# Minibinder variants against phage PZA protein p6

The target is histone-like protein p6 from Bacillus phage PZA.

Target sequence: MAKMMQREITKTTVNVAKMVMVDGEVQVEQLPSETFVGNLSMEQAQWRMKRKYKGEPVQVVSVEPNTEVYELPVEKFLEVATVRVEKEDSEEQVAE

Starting binder sequence: SINEEVRRLEGLVTYYRLLVAHFAQRVPDSIRFIPRSIAGESGYSQEEIAELEESLERDKTILVQHRRELRRLQRELRRAERQQRRENA

Predicted structure:
Amino acid sequence: MAKMMQREITKTTVNVAKMVMVDGEVQVEQLPSETFVGNLSMEQAQWRMKRKYKGEPVQVVSVEPNTEVYELPVEKFLEVATVRVEKEDSEEQVAE
Amino acid sequence: SINEEVRRLEGLVTYYRLLVAHFAQRVPDSIRFIPRSIAGESGYSQEEIAELEESLERDKTILVQHRRELRRLQRELRRAERQQRRENA
Repeated sequence: MAKMMQREITKTTVNVAKMVMVDGEVQVEQLPSETFVGNLSMEQAQWRMKRKYKGEPVQVVSVEPNTEVYELPVEKFLEVATVRVEKEDSEEQVAE
Repeated sequence: SINEEVRRLEGLVTYYRLLVAHFAQRVPDSIRFIPRSIAGESGYSQEEIAELEESLERDKTILVQHRRELRRLQRELRRAERQQRRENA
């Protein structure tokens, strides 16, 4: 039997709108939604959209977090993953 | 017509009032948020904090520009309203 591992991944879909003028009246235009890995708060989403839409009058309307549990065989994980090594320990050993 | 011009200018003045209000709110929001981000409460990197500071300065500049445009449009509206009254007399 193949060994399985689980990972929880949260993604947040951010819905954003902009104030526009259409036929002499102020209206709200929906902009394309964006999905980010992680659990973003409304405040964090506002700042990300402010950075992306520099100078535009944008407002985040909603944030929709969704958490899913992914399963994959351990062999598949080891095939694509890399081992992280802290260089300080390795450099001290070499220096000796 | 002058009536159409007055209506157009009224719409533009309304729009720029809303733009000024929007950007005027963003400046104090940034002032409150950026120190918390530096303290690590938001989880932002040093590069992201620098972009937030740049965004604050941009918002201040945009606010000045929008206030200037609002004043210009208000002057144009007053002139158009005087013309409208003359034509309706």

All structures and binding effects described here are computed, not measured.

## Trial 1: histidine 22 to phenylalanine

The starting design is our first reference. Its His22, on helix 1, lies against the target's Met19 and Pro57. Compared with this reference, the binder carrying phenylalanine shows essentially no change in predicted affinity, so histidine stays.

The new ring meets target Pro57 and Val58, while binder Tyr15 and Leu19 take over the contact with Met19. Binder Arg26 loses a hydrogen bond to the target backbone, and the gains and losses may simply cancel.

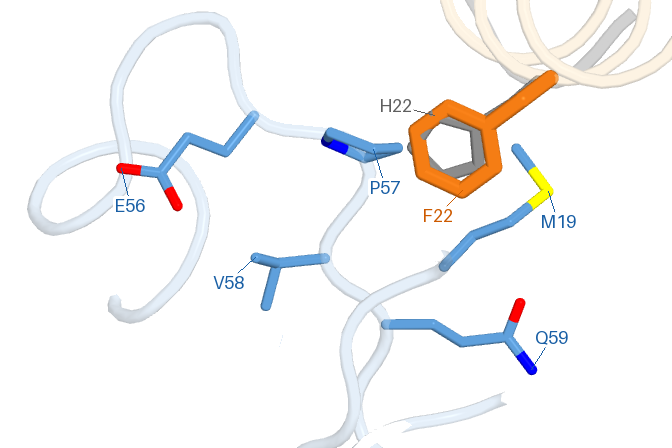
Histidine 22 (old side chain, gray) to phenylalanine (new, orange), with target Met19, Pro57 and Val58 in blue. In every panel, a dashed line is a polar contact in that particular model; the discussion ignores those that don't recur across predictions.

## Trial 2: histidine 22 to valine and serine 30 to glutamine

Consider valine at position 22 together with glutamine in place of Ser30, a helix 1 residue that touches target Trp47 and hydrogen-bonds to Lys50. Predicted affinity falls far below that of the reference, and the pair is dropped.

This binder cannot be placed reliably, so we have no contacts to interpret and cannot blame either mutation alone.

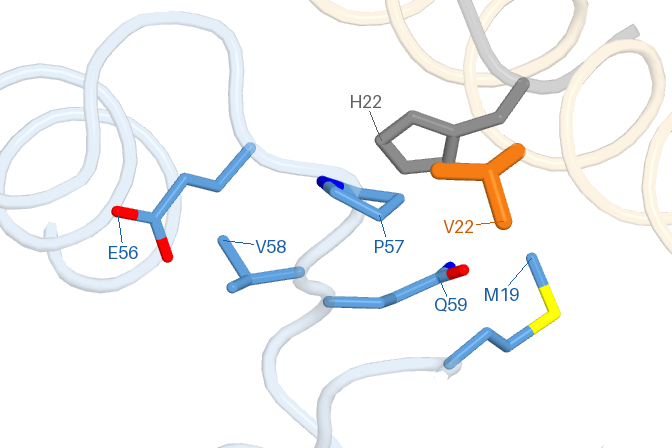
Histidine 22 to valine, with target Met19, Pro57 and Val58.

## Trial 3: leucine 52 to glutamine

Leu52, on the binder's helix 2, rests on target Trp47. For binding, glutamine here is predicted to be beneficial, and this variant becomes the reference.

Gln52 rests on the same tryptophan, so the contacts do not explain the gain. An amide may be more comfortable than leucine if the site is partly exposed to water.

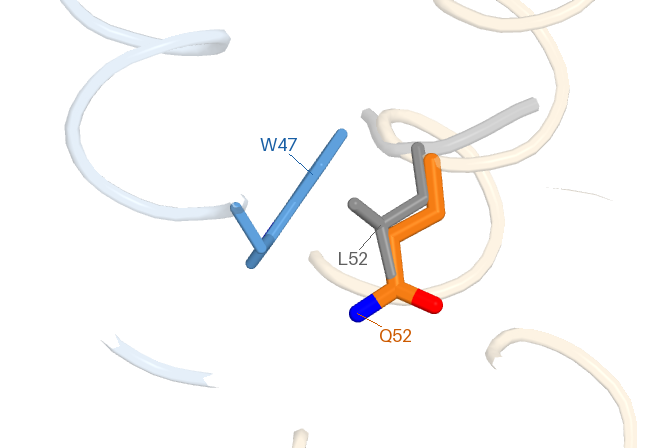
Leucine 52 to glutamine, with target Trp47.

## Trial 4: histidine 22 to methionine

Methionine replaces the binder's His22, which in this reference hydrogen-bonds to the backbone of target Val58 besides touching Met19 and Pro57. The modelled grip loosens slightly, and histidine is retained.

Of those three partners, methionine keeps only Pro57. Losing the flat ring may cost a little, since phenylalanine is tolerated without any ability to make that hydrogen bond.

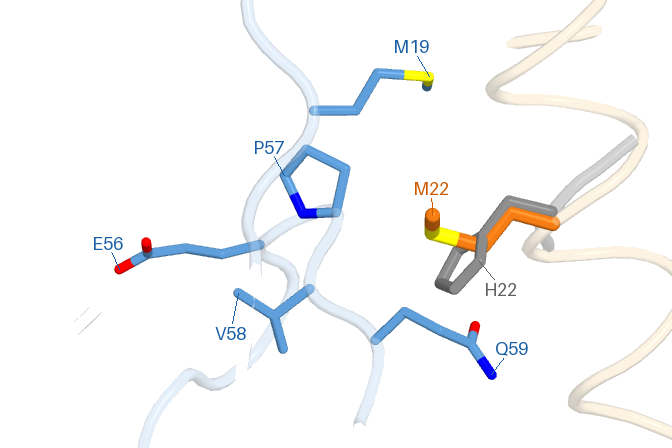
Histidine 22 to methionine, with target Met19, Pro57 and Val58.

## Trial 5: leucine 19 to phenylalanine

The binder's Leu19, on helix 1, sits against target Pro57. With phenylalanine there, predicted affinity is severely compromised, and the reference stands.

No dependable binding arrangement emerges. A rigid ring may be too bulky for the space beside the proline.

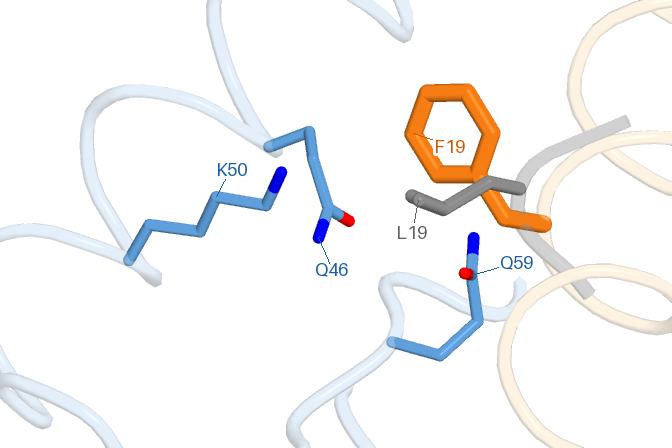
Leucine 19 to phenylalanine, with the reference overlaid on the new pose and target Gln46, Lys50 and Gln59 drawn.

## Trial 6: serine 30 to glutamate

Binder Ser30 hydrogen-bonds to target Lys50. Against the reference, the binder carrying glutamate shows a slight gain in predicted affinity, and the mutation is carried forward.

Glu30 only grazes Lys50, so direct contact hardly accounts for this. A negative charge near the lysine plausibly helps through longer-range attraction.

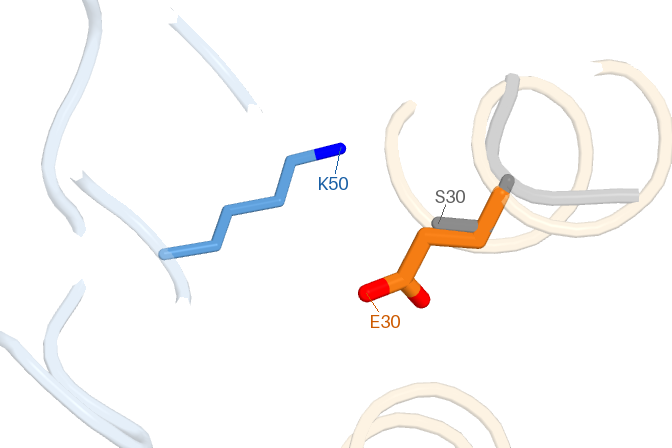
Serine 30 to glutamate, with target Lys50.

## Trial 7: histidine 22 to tyrosine

Now take tyrosine in place of His22, which still touches target Met19 and Pro57 and bonds to the Val58 backbone. Computed affinity drops sharply, so histidine remains.

Tyr22 keeps Pro57 and the Val58 bond but leaves Met19 and reaches target Lys50. Nearby, binder Phe23 loses Pro57 and Arg26 trades its bond to the Glu56 backbone for one to the Lys50 backbone. Given that phenylalanine is tolerated in an earlier reference, the extra hydroxyl may be what disturbs these neighbours.

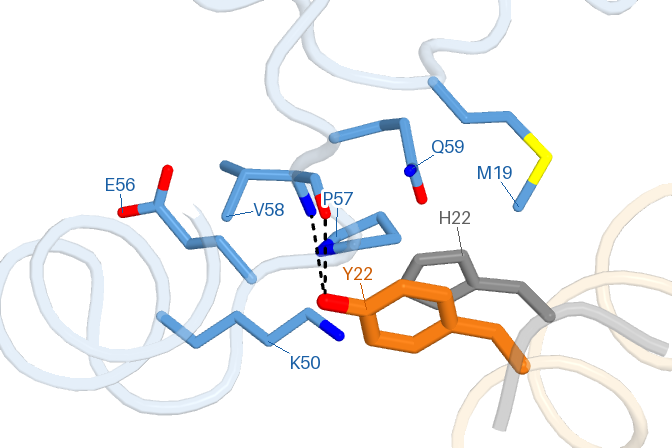
Histidine 22 to tyrosine, with target Met19, Lys50, Pro57 and Val58.

## Trial 8: leucine 19 to methionine

Here the binder's Leu19, against target Pro57, becomes methionine. The mutation is predicted to be neutral for binding and is not kept.

The methionine holds Pro57 and also reaches the target's Met19, while binder His22 loses its hydrogen bond. A flexible chain can presumably adapt to a space that phenylalanine cannot.

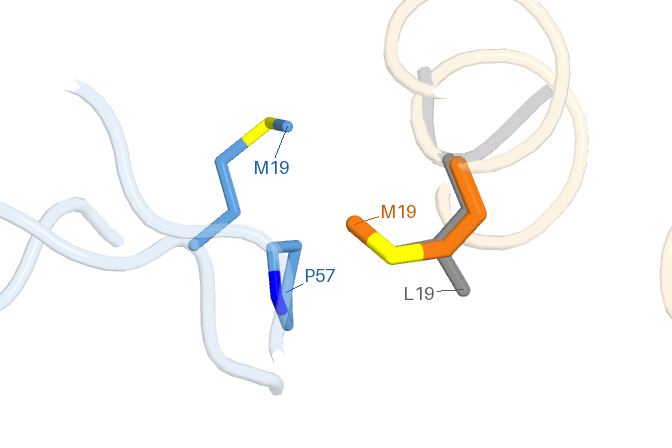
Binder leucine 19 to methionine, with target Met19 and Pro57.

## Trial 9: threonine 14 to tryptophan

Tryptophan replaces Thr14, a helix 1 residue that just brushes target Val26. The modelled grip stays much as it is, and the reference is unchanged.

Trp14 makes fuller contact with Val26, but binder His22 again loses its hydrogen bond. Extra hydrophobic surface here seems to buy little overall.

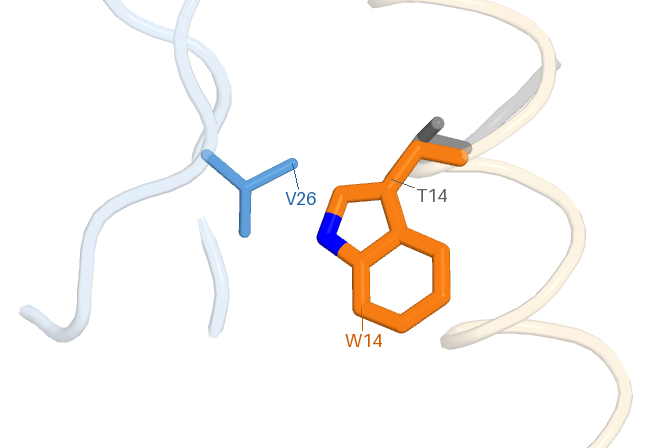
Threonine 14 to tryptophan, with target Val26.

## Trial 10: glycine 11 to methionine

Gly11, also on helix 1, makes glancing contact with target Met21 and Gly24. With methionine, predicted affinity is compromised, and glycine stays.

Met11 spreads over target Met21, Gly24, Glu25 and Val26, yet binder Leu18 loses Val26 and His22 loses target Met19. The added bulk may prop the helix away from the target's strands.

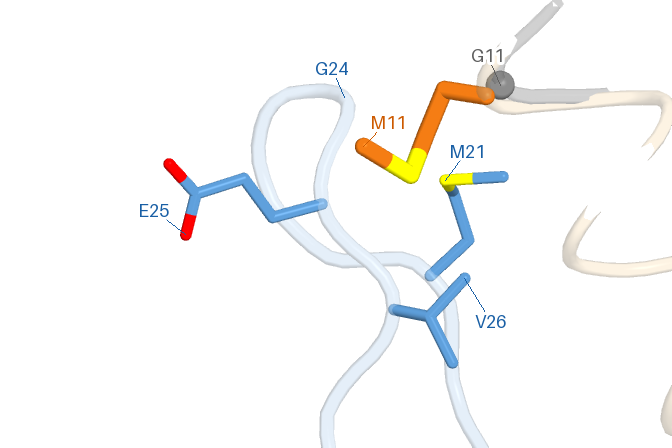
Glycine 11 to methionine, with target Met21, Gly24, Glu25 and Val26.

## Trial 11: serine 42 to leucine

Ser42, in the loop between the binder's helices, hydrogen-bonds to target Gln44. Compared with the reference, the leucine variant shows a large loss of predicted affinity and is set aside.

Its position on the target is too uncertain to read contacts from. Leucine cannot make serine's side-chain hydrogen bond, and its bulk may not suit the loop.

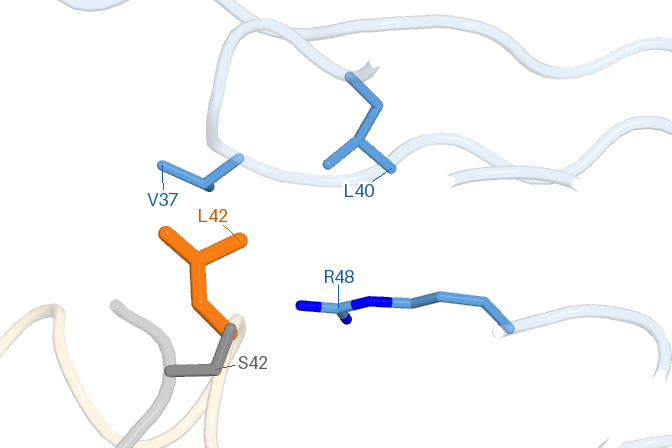
Serine 42 to leucine, with the reference overlaid on the new pose and target Val37, Leu40 and Arg48 drawn.

## Trial 12: arginine 36 to lysine and serine 42 to glycine

Consider glycine at that loop position, combined with lysine in place of Arg36, which forms a salt bridge from helix 1 to target Glu43. Predicted affinity rises, and the double mutant becomes the reference.

Lys36 keeps the salt bridge, while Gly42 scarcely reaches target Gln44. The serine's hydrogen bond thus looks dispensable, pointing to bulk as leucine's problem. Glycine may ease the turn, but neither mutation can be credited separately.

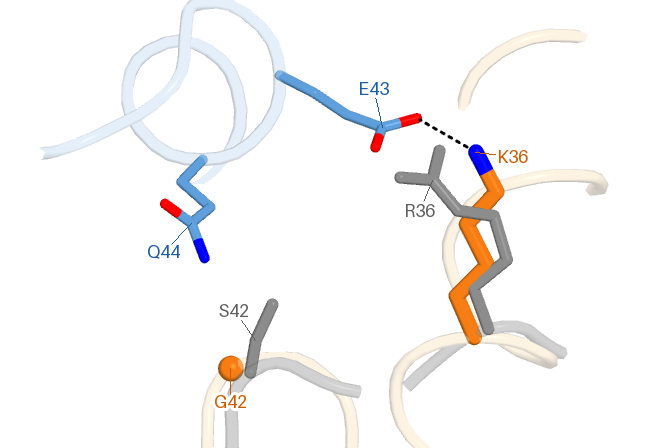
Arginine 36 to lysine and serine 42 to glycine, with target Glu43 and Gln44.

## Trial 13: aspartate 59 to histidine

Asp59, on the binder's helix 2, has only marginal contact with target Gly55. Histidine here is predicted to be strongly detrimental to binding, and aspartate is retained.

There is no trustworthy model of this complex, and the slim original contact does not explain the loss. The negative charge may matter, given the target's Lys50 and Lys54 in this region.

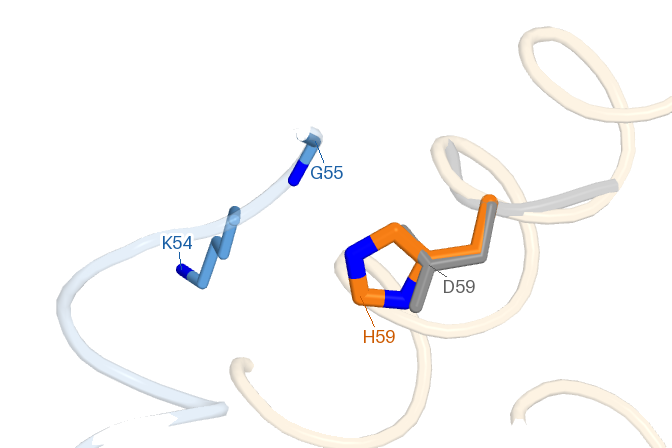
Aspartate 59 to histidine, with the reference overlaid on the new pose and target Lys54 and Gly55 drawn.

## Trial 14: isoleucine 62 to glutamine

Glutamine replaces Ile62, which lies over target Gly55 from helix 2. The computed grip is about the same, so isoleucine stays.

Gln62 covers the same glycine. Elsewhere, binder Leu12 and Leu19 gain contacts with target methionines while Lys36 loses its salt bridge. The position apparently does not require a hydrophobic side chain.

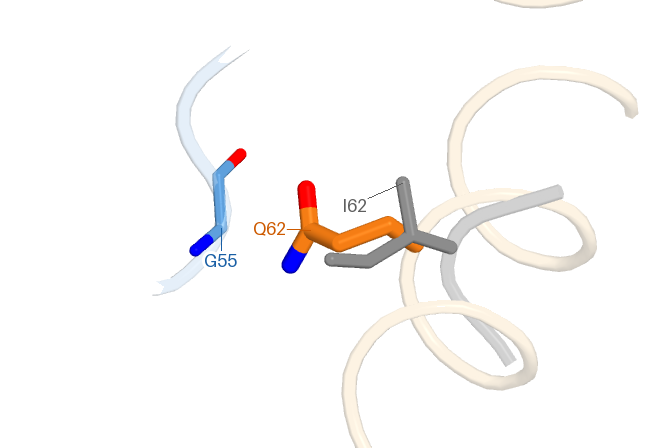
Isoleucine 62 to glutamine, with target Gly55.

## Trial 15: arginine 26 to alanine

The binder's Arg26, on helix 1, hydrogen-bonds to the backbone of target Glu56 and lies against Lys50, bringing two positive charges close together. With alanine, predicted affinity is slightly improved, and this becomes the reference.

Ala26 hardly reaches Lys50, which now forms salt bridges with binder Glu30 and Asp59. Removing the arginine probably relieves repulsion and lets the acids engage the lysine, though the forfeited hydrogen bond may limit the gain.

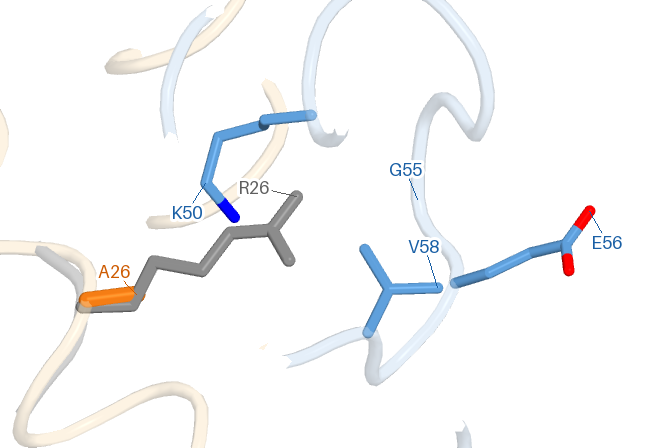
Arginine 26 to alanine, with target Lys50, Gly55, Glu56 and Val58.

## Trial 16: leucine 18 to tryptophan

Leu18, on helix 1, spans target Met19 and Val26. Relative to the reference, the binder carrying tryptophan loses predicted affinity, and leucine is kept.

Trp18 touches only Met19, and binder His22 loses its own contact with that residue. The indole seems too large to settle where leucine does.

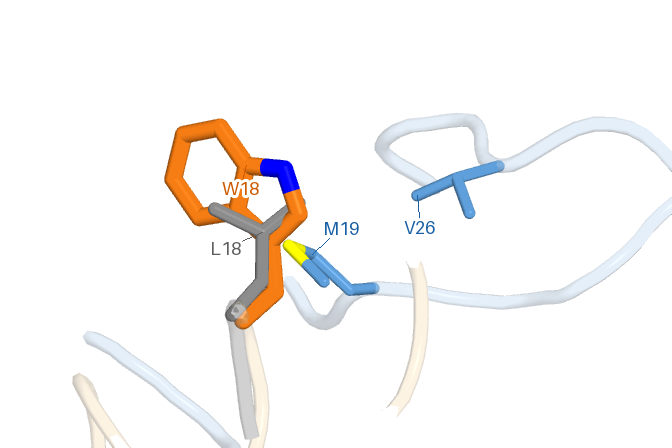
Leucine 18 to tryptophan, with target Met19 and Val26.

## Trial 17: glycine 11 to glutamine and glutamine 52 to methionine

Take glutamine for binder Gly11, which skims target Met21, Gly24 and Val26, together with methionine for Gln52, on target Trp47. Predicted affinity is neither appreciably raised nor lowered, and the reference stands.

Gln11 touches Gly24 and Met52 stays on Trp47. Binder Leu18 loses Val26, as it does with methionine at position 11. Both mutations could be neutral, or one could offset the other.

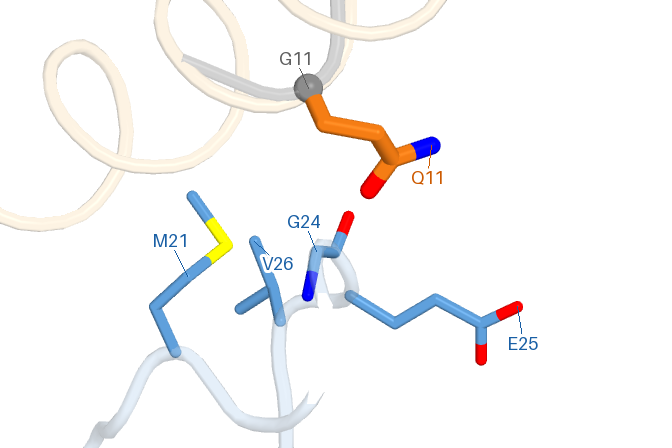
Glycine 11 to glutamine, with target Met21, Gly24, Glu25 and Val26.

## Trial 18: tyrosine 15 to phenylalanine

The binder's Tyr15, on helix 1, lies across target Val20, Met21 and Val26. Phenylalanine is predicted to be neutral for binding, and tyrosine remains.

Phe15 keeps these partners and adds target Met19, suggesting that the ring does the work and the hydroxyl contributes little.

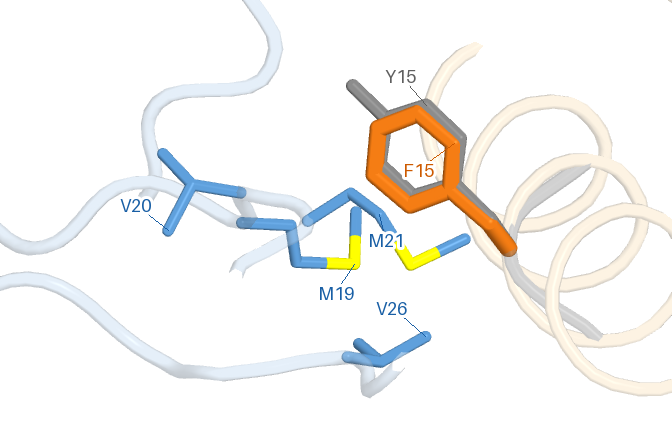
Tyrosine 15 to phenylalanine, with target Met19, Val20, Met21 and Val26.

## The resulting design

The best design overall is the reference from trial 15. It carries arginine 26 to alanine, serine 30 to glutamate, arginine 36 to lysine, serine 42 to glycine and leucine 52 to glutamine. It is predicted to bind far better than the starting design, and its interface is modelled with confidence.

Final binder sequence: SINEEVRRLEGLVTYYRLLVAHFAQAVPDEIRFIPKSIAGEGGYSQEEIAEQEESLERDKTILVQHRRELRRLQRELRRAERQQRRENA

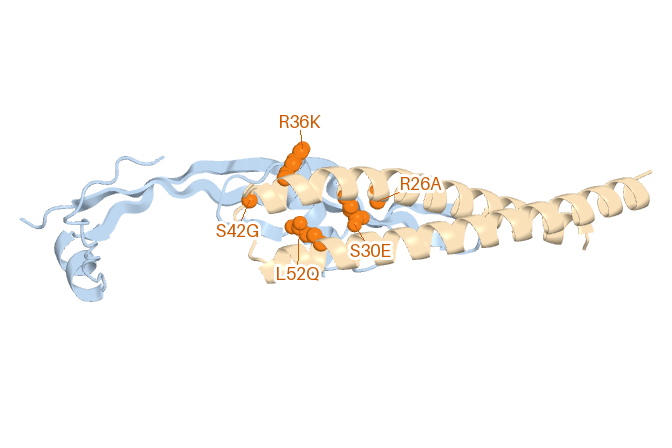
The final complex, with the target pale blue, the binder pale orange and side chains that differ from the start as orange spheres.

## What this target wants from a binder

Over the target's hydrophobic patch of Met19, Val20, Met21, Val26 and Pro57, the predictions favor closely fitting side chains, supplied by binder Leu12, Tyr15, Leu18, Leu19, His22 and Phe23. Position 15 takes tyrosine or phenylalanine, position 19 leucine or methionine, and position 22 histidine or phenylalanine. Added bulk brings no predicted benefit here, and methionine at 11, tryptophan at 18, phenylalanine at 19 and tyrosine at 22 are best avoided.

Along the target's helix, the predictions favor complementary charges around Trp47. Binder Phe33, Tyr44, Glu51, Gln52 and Ser55 surround that ring, with glutamine preferred to leucine at 52. Binder Lys36 pairs with target Glu43, Glu48 and Glu51 with target Arg51, and Glu30 and Asp59 with target Lys50. Near that lysine, the models prefer alanine to arginine at 26 and strongly disfavor histidine in place of Asp59.

Further along helix 2, binder Arg58 and Ile62 cover target Lys54 and Gly55, and glutamine serves about equally well at 62. In the binder's loop, the predictions favor keeping position 42 small, as glycine or serine, and avoiding leucine.